# Mutating a minibinder against hydrogenase 3 maturation protease

The target was hydrogenase 3 maturation protease from candidate division MSBL1.

Target sequence: MKSGALNFEIDGRVVLLGIGNESKWDDAAGVKVVKEVAKMIDSERVLSVNAGTIPEKFTSKVKDFEPDHILLIDTVDIGEEPGTVSVVDPEAIVNQKISTHRLPLSMLMEYLEKETGGEVFLIGIQPGEVKMGVGMSNSVQEAVEDLTEFLSEKLKRNIENC

Starting minibinder, 79 residues: MEELQREFAELFKAIDEDQGKFYTFQVRKILEMIEDGSASEEQIRGRISSLQAQADAALKTEAQKRRLAELIERLRALL

Co-folded model of the target and the binder:
């Protein structure tokens, strides 16, 4: 995993919101991470949501969980090498065309923050290839595996320290 | 402007409740940006176009989509 800047603290109640299209190669990455973390973490303090391509349909579910932190996980063109993972400022997205058929993530993050009072982060995975079909490029698949492990370990520590 | 906000909110009752609330939130933010001059006309037009694309994809009938286009036109006319 190419780590851009994954230095952040999470504690308390955490939502993972996986965003993407599983039929569009690397665009599946965010959903895949959340699905894999859900297999490794079973805690009342963690809610994993497969939001697919319509994350705004899940805002009540997120609000009802009363999270302290909300992690949006999505493929984002941040101008880096494929498989780069970082915490992303949504205003710094280099190529908005990857998300033009989706809502602006900055508006969703603001809405979720308003509705929950929680701190919202965007974890972006730089895609290599986005096309029709099931699968992922090797670099993005490695990033998914590494991010899954990273988040699972961070969440386990959070759960243990409570 | 509050009348236009209400007309959008009424239209958005025709779609998923969470989507509708989020789109209604976006209309309110756009109207605020227009009123307080906090953003450029280009930025506001971009947000309006994004909202229209999102809502058009979520609405089910042609009558609802025509209504959306009418309300979007009225929103753009405030610029």
């Amino acid at each position: 995993m190419k780590s851009g800047a994954l230095n952040f603290e999470i504690d308390g109640r955490v939502v993972l919101l996986g965003i993407g299209n599983e039929s569009k190669w690397d665009d599946a990455a965010g959903v895949k991470v959340v699905k894999e973390v859900a297999k490794m973490i079973d805690s009342e303090r963690v809610l994993s949501v497969n939001a697919g391509t319509i994350p705004e349909k899940f805002t009540s579910k997120v609000k009802d969980f009363e999270p302290d932190h909300i992690l949006l996980i999505d493929t984002v063109d941040i101008g880096e090498e494929p498989g780069t993972v970082s915490v992303v400022d949504p205003e710094a997205i280099v190529n908005q065309k990857i998300s033009t058929h989706r809502l602006p993530l900055s508006m969703l993050m603001e809405y979720l923050e308003k509705e929950t009072g929680g701190e919202v982060f965007l974890i972006g995975i730089q895609p290599g290839e986005v096309k029709m079909g099931v699968g992922m490029s090797n670099s993005v698949q490695e990033a998914v595996e590494d991010l899954t492990e990273f988040l699972s370990e961070k969440l386990k520590r959070n759960i243990e320290n409570c | 402007m509050e009348e236009l906000q209400r007309e959008f909110a009424e239209l958005f009752k025709a779609i998923d409740e969470d989507q509708g609330k989020f789109y209604t939130f976006q209309v309110r933010k756009i109207l605020e940006m227009i009123e307080d001059g906090s953003a450029s006309e280009e930025q506001i037009r971009g947000r309006i176009s994004s909202l229209q694309a999102q809502a058009d994809a979520a609405l089910k009938t042609e009558a609802q989509k025509r209504r959306l286009a009418e309300l979007i036109e009225r929103l753009r006319a405030l610029l």

Every structure and every effect on binding described here was computed, and none was measured.

## Q43K

The first mutant put a lysine in place of Q43, a residue on the binder's third helix that had no consistent contact with the target.

Predicted affinity stayed about the same, and the starting design remained the parent. K43 only grazed the target's E91. Elsewhere, binder R47 gained a salt bridge to E91 and a hydrogen bond to target S106, while binder Q19 lost touch with target I54. These shifts apparently added up to little.

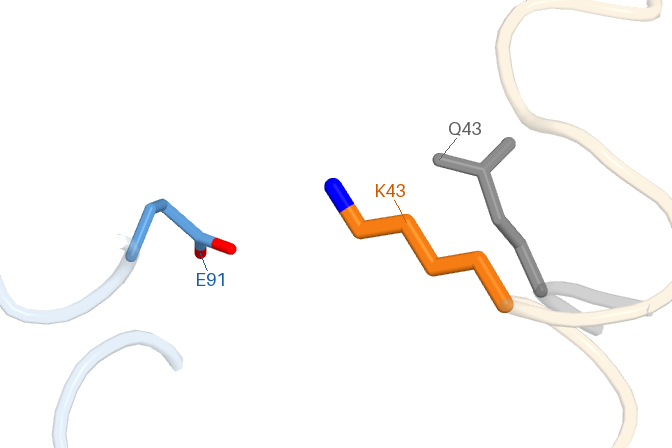
Q43K beside target E91, with the old side chain in gray, the new one in orange and the target in blue. Throughout, dashed lines are the polar contacts of just the one model drawn; the text goes by what most predictions agree on, which may be fewer bonds.

## D18N and K29Q

Next, two charges on the binder's second helix became neutral amides. D18 had rested against the target's K57 and S60, hydrogen bonding to S60 and to the backbone of T59 and S60. K29 had lain against target M107 and formed a salt bridge with E110.

Predicted affinity fell. N18 still bonded to S60, but its backbone partner was now K57, and Q29 kept M107 without the salt bridge. Either lost charge could have been responsible, since the two went together.

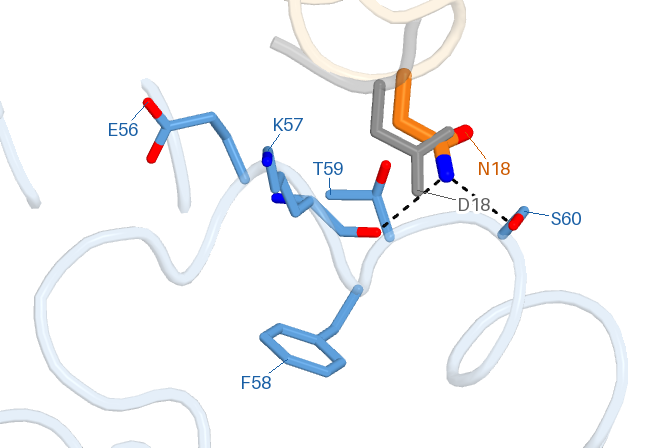
D18N with the target's stretch from E56 to S60.

## F25Q

On helix 2 of the binder, F25 lay across M107, E110, Y111 and K114, along one face of a target helix. Here it became glutamine.

This mutant was predicted to bind more weakly than the parent. Q25 reached only Y111, and the binder's K29, one turn along, lost both M107 and its salt bridge to E110. The broad ring had probably covered a surface that a flexible, polar side chain could not, and it may have helped to position its neighbour.

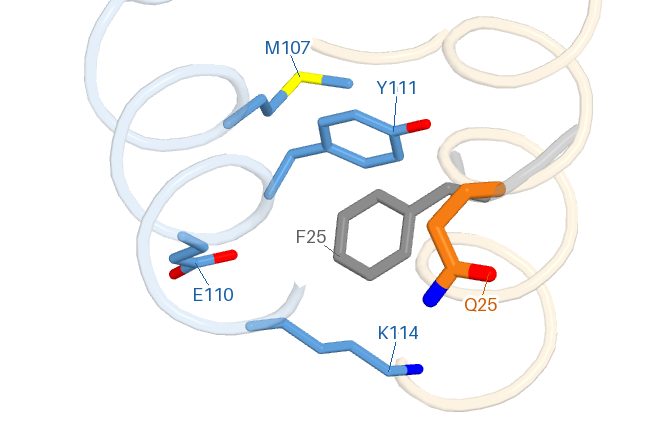
F25Q facing target M107, E110, Y111 and K114.

## K21E

The binder's K21, also on helix 2, merely brushed the target's Y111. What happened when its charge was reversed?

Predicted affinity decreased, so the parent was kept. E21 brushed Y111 just as the lysine had, which left the contacts with no explanation to offer for the loss.

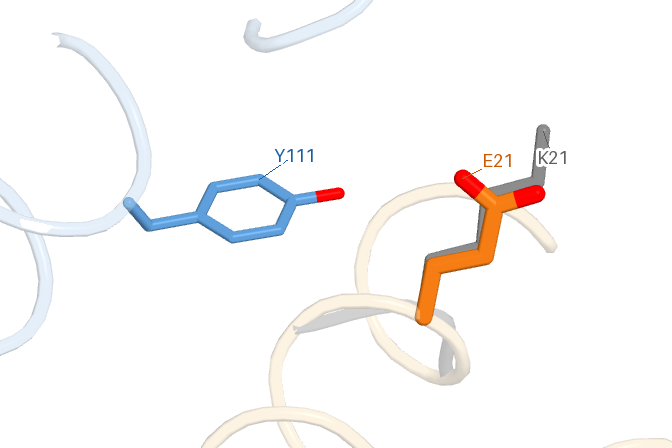
K21E next to target Y111.

## F25M

Back at binder position 25, methionine replaced the ring that covered the target's M107, E110, Y111 and K114. The side chain was still hydrophobic, but now unbranched and flexible.

Predicted affinity fell sharply, and the mutant could not be placed on the target with confidence. There were therefore no reliable new contacts to inspect. Taken with the glutamine result, this suggested that the site favored the flat shape of phenylalanine and that hydrophobicity alone was not enough.

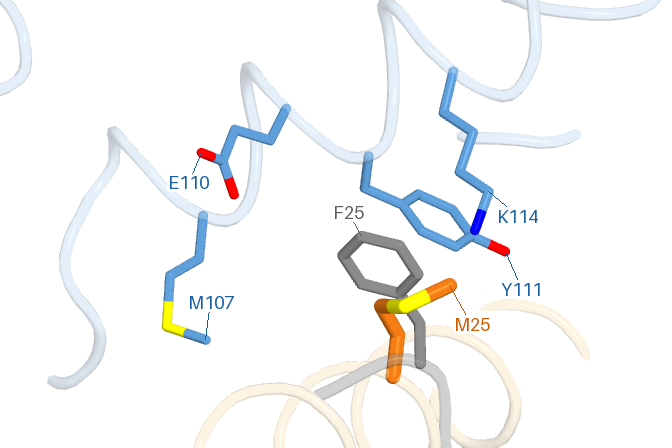
F25M with target M107, E110, Y111 and K114.

## F22H and Y23I

Two adjacent aromatic residues on the binder's helix 2 changed at once. F22 had nestled among the target's E56, L103, M107, L108 and Y111, and Y23 had made a hydrogen bond to E56.

The pair was predicted to bind far more weakly, again without a trustworthy bound arrangement. Histidine brought polar nitrogens to a largely hydrophobic pocket, and isoleucine had no hydroxyl to offer E56. Both were plausible causes, and this mutant could not separate them.

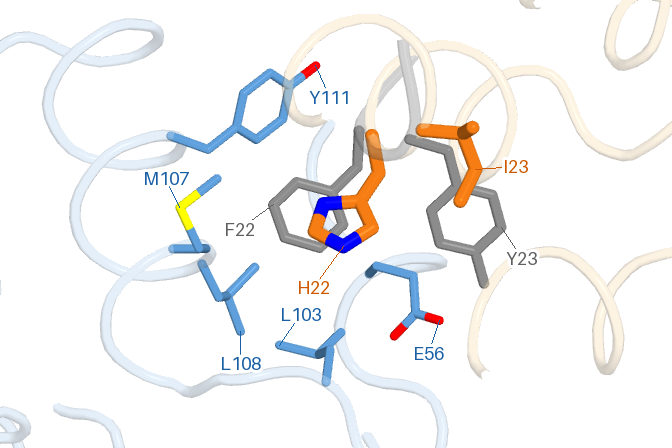
F22H and Y23I laid onto the parent's pose, among target E56, L103, M107, L108 and Y111.

## Q54H

Over on helix 3, the binder's Q54 leaned on L103, in a loop of the target. This mutation made it a histidine.

Predicted affinity rose, and the mutant became the parent. H54 sat against both R102 and L103 of the target and hydrogen bonded to their backbone, although binder K29 slipped off target M107. Loops often leave backbone groups free for a partner, and a rigid ring able both to pack and to hydrogen bond probably suited this one.

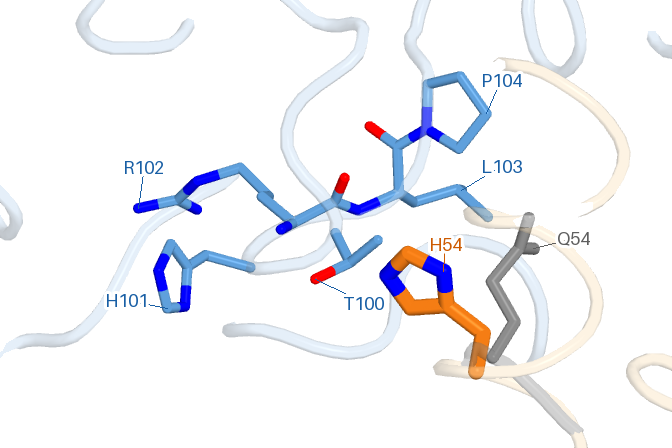
Q54H at the target loop running from T100 to P104.

## G46E

With H54 now in place, glutamate was substituted for G46, a helix 3 residue of the binder that scarcely reached the target's I98.

There was no appreciable change in predicted affinity, and the mutation was not carried forward. E46 did settle against I98, as did the binder's S50. Perhaps the extra packing was offset by the cost of putting a charge beside a hydrophobic side chain.

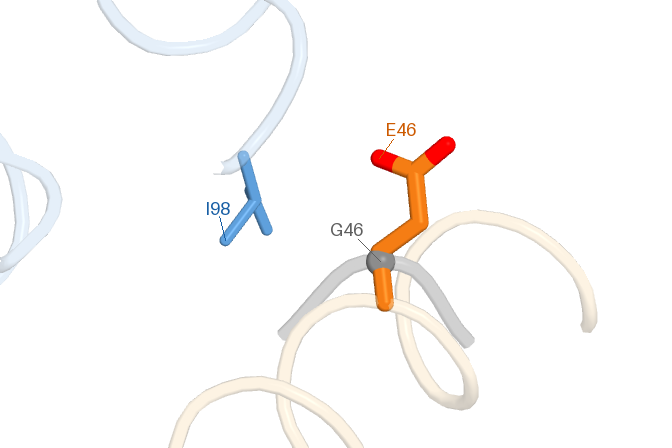
G46E beside target I98.

## F22P

Proline then took the place of the binder's F22, the helix 2 ring surrounded by target E56, L103, M107, L108 and Y111.

The result was a large decrease in predicted affinity. P22 touched only L103 and Y111, and the binder shifted on the target. Its D16 left target K57, and its D18 lost part of its hold on target S60. New contacts, including bonds from binder Q26 and R47 to target E110, did not compensate. Proline, small and lacking a backbone NH, likely both underfilled the pocket and strained the helix.

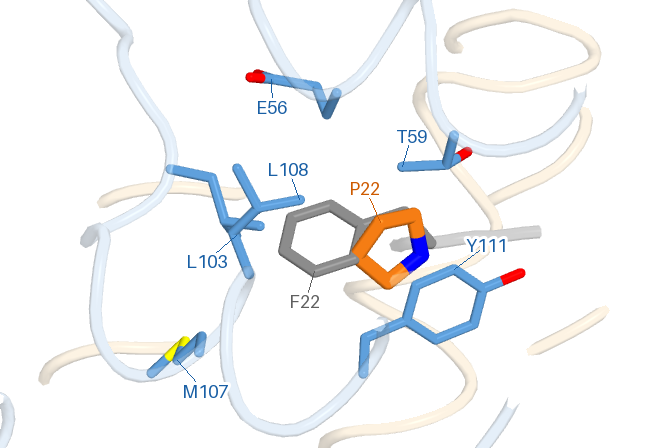
F22P among target E56, T59, L103, M107, L108 and Y111.

## Q19R and F22W

This mutant enlarged two side chains on the binder's helix 2. Q19 had lain against the target's I54, E56 and K57, while F22 occupied the pocket between E56, L103, M107, L108 and Y111.

Predicted affinity fell steeply. R19 lost I54 and brought a positive charge close to K57. W22 gained a hydrogen bond from its backbone to Y111 but lost L103. The binder's D16 also left K57, and its Y23 stopped bonding to E56. Charge repulsion, an oversized ring or both may have been at work.

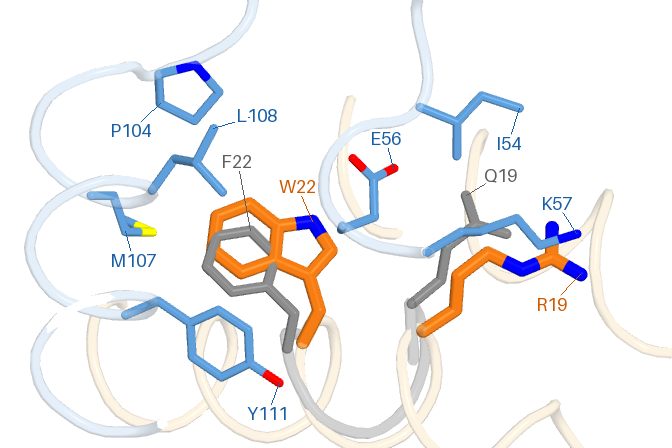
Q19R and F22W with target I54, E56, K57, M107, L108 and Y111.

## D18E and Y23G

Here the binder's D18, which touched target K57 and hydrogen bonded to S60, grew by one carbon. On the same helix, Y23, the partner of target E56, was cut down to glycine.

Binding was predicted to be much weaker. E18 preserved the aspartate's contacts, whereas G23 made no lasting ones, and binder H54 took up E56 while losing its packing against target R102. Losing the tyrosine, with helix-destabilizing glycine in its place, seemed the likelier cause, though the longer acid could not be cleared.

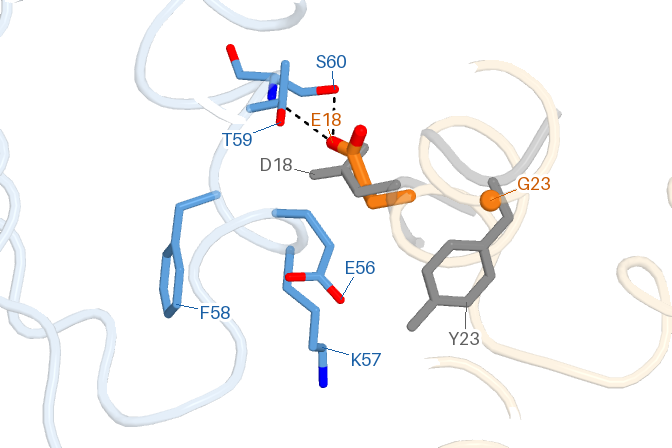
D18E and Y23G along target residues E56 to S60.

## F22N

Asparagine was next at binder position 22, where the parent's phenylalanine met target E56, L103, M107, L108 and Y111.

Predicted affinity decreased. N22 held on to E56 and Y111 but lost L103, M107 and L108, the likely source of the penalty. Meanwhile binder Q26 bonded to the backbone of M107, and binder R47 paired with target E110. The contacts did not make clear why this loss was milder than the earlier ones involving position 22.

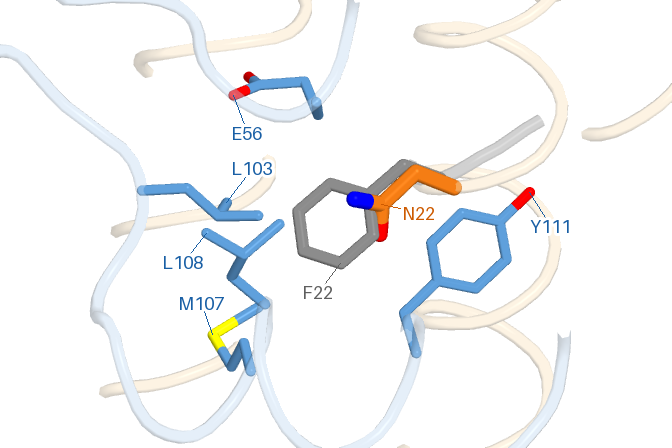
F22N with target E56, L103, M107, L108 and Y111.

## F22R

The same binder phenylalanine then became arginine, a long, positively charged side chain at a site where the target offered the acidic E56 as well as L103, M107, L108 and Y111.

This time predicted affinity fell a long way, and no dependable model of the complex emerged. Burying a charge among hydrophobic residues probably cost more than any pairing with E56 could return.

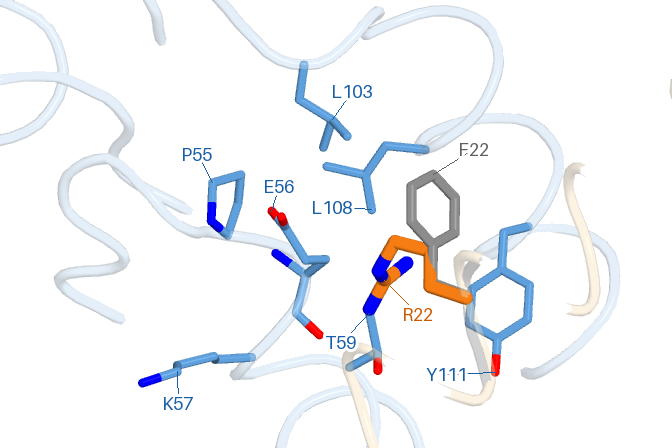
F22R laid onto the parent's pose, near target E56, K57, L103, L108 and Y111.

## F25L and K29R

In the parent, the binder's F25 covered target E110, Y111 and K114, and its K29 formed a salt bridge with E110. These helix 2 residues became leucine and arginine, respectively.

The mutant was predicted to bind far more weakly. L25 retained only Y111, and R29 just skimmed target M107, with no salt bridge; added packing of binder Y23 against target E56 did not rescue it. The pattern recalled F25Q, which pointed toward the missing ring, although neither mutation was tested alone.

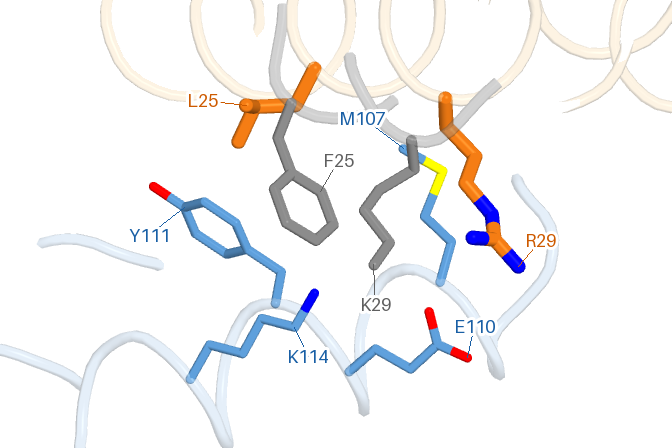
F25L and K29R facing target M107, E110, Y111 and K114.

## K21V

Valine now replaced the binder's K21, the helix 2 lysine in glancing contact with target Y111.

Predicted affinity decreased greatly. V21 made the same glancing contact, and the binder even gained packing from Y23 to target E56 and a salt bridge from R47 to target E110. As with K21E, the contacts did not account for the result. The lysine may have supported the binder's own helix, a structure for which β-branched valine is poorly suited.

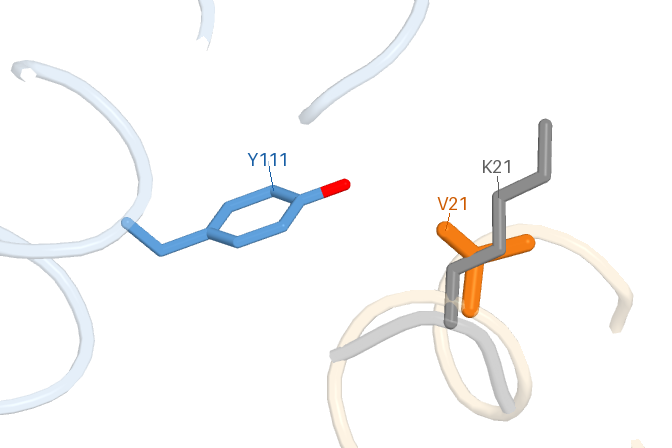
K21V next to target Y111.

## Q26F and K29R

The binder's Q26, on helix 2, rested on target M107. It became phenylalanine, while K29, the binder's salt-bridge partner for target E110, again became arginine.

This mutant was predicted to bind more tightly, and both mutations joined H54 in a new parent. F26 spanned target P104 and M107, and R29 lay along M107 and E110 with the salt bridge intact. Binder Y23 also packed against target E56, and binder R47 bonded to target E91 and S106. A ring plausibly matched the nonpolar proline and methionine better than an amide did, but the gain could only be credited to the pair.

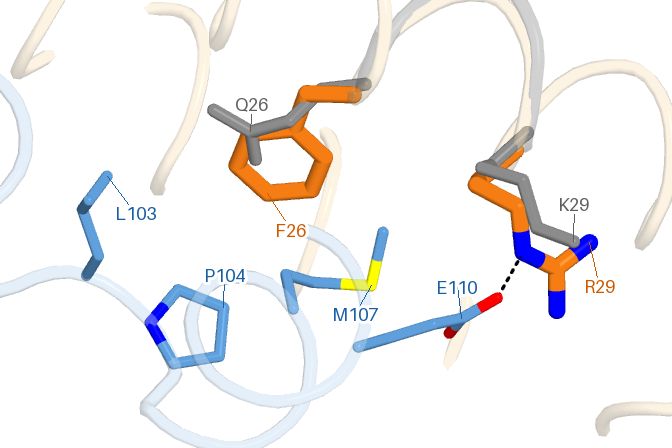
Q26F and K29R with target L103, P104, M107 and E110.

## E17G and R29K

From that parent, the binder's R29, in contact with target M107 and E110, went back to lysine. Its E17, at the start of helix 2 and without a regular target partner, became glycine.

Predicted affinity fell, so E17 and R29 stayed. K29 reproduced the arginine's contacts and G17 still had no steady partner, but the neighbouring D16 lost target K57. Glycine may have loosened the start of the helix, though a preference for arginine at 29 remained possible.

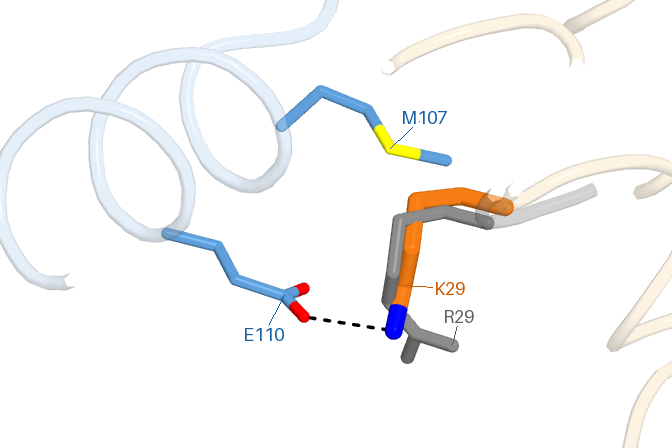
R29K beside target M107 and E110.

## R47Y

On helix 3, the binder's R47 formed a salt bridge with target E91, hydrogen bonded to S106 and touched M107. It was exchanged for tyrosine.

Predicted affinity increased, and the mutation was kept. Y47 gave up both polar bonds and lay against the target's I98, P104 and M107. Binder F25 regained M107, while binder H54 lost contact with target H101. Covering this hydrophobic patch with a ring was probably worth more than polar bonds that had to compete with water.

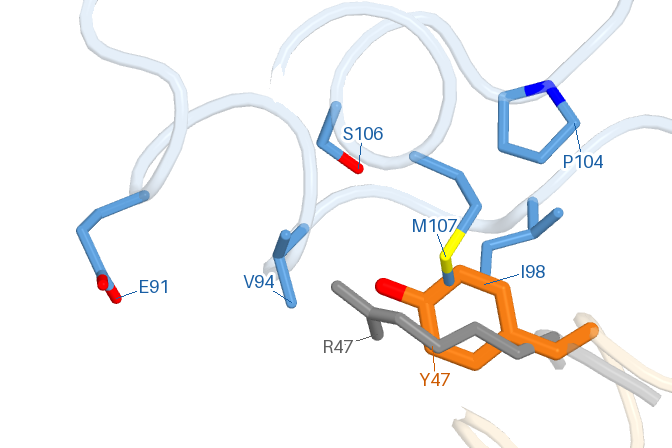
R47Y among target E91, V94, I98, P104, S106 and M107.

## Q26F, K29R, R47Y and Q54H together

That last mutant was the best design overall. With four mutations, it was predicted to bind far more tightly than the starting minibinder, and its interface was modelled with confidence.

Final sequence: MEELQREFAELFKAIDEDQGKFYTFFVRRILEMIEDGSASEEQIRGYISSLQAHADAALKTEAQKRRLAELIERLRALL

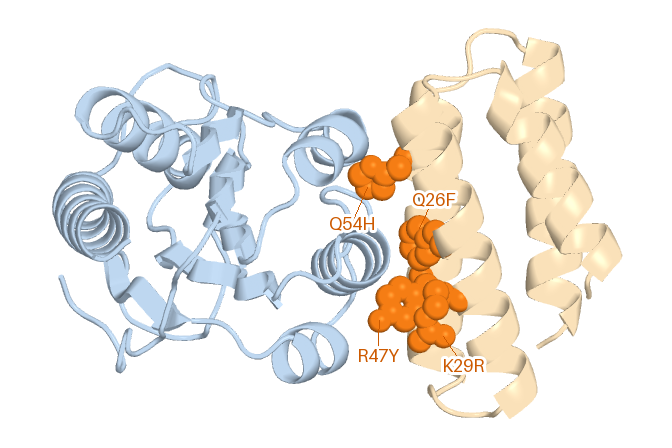
The final complex, with the target in pale blue, the binder in pale orange and the side chains that differ from the start as orange spheres.

## What the target wanted from a binder

Above all, the predictions favored aromatic rings over the target's hydrophobic surface. On binder helix 2, F22 filled the pocket lined by target L103, M107, L108 and Y111, and F25 covered the adjoining helix face. Binder F26 and Y47 extended that cover to target P104 and, for Y47, I98.

Around this core, they favored well-placed polar groups on the binder: histidine at 54 for the target's loop backbone, aspartate at 18 for target T59 and S60, tyrosine at 23 for target E56, and a positive residue at 29 for target E110. The evidence for positions 18, 23, 26 and 29 came only from double mutants and was less certain.

The predictions disfavored every replacement tried for binder F22 or F25, even hydrophobic ones, and both replacements for K21, despite its slight contact. Proline or a new glycine in helix 2, and an arginine near target K57, also accompanied lower predicted affinity, although the glycines and the arginine never came alone.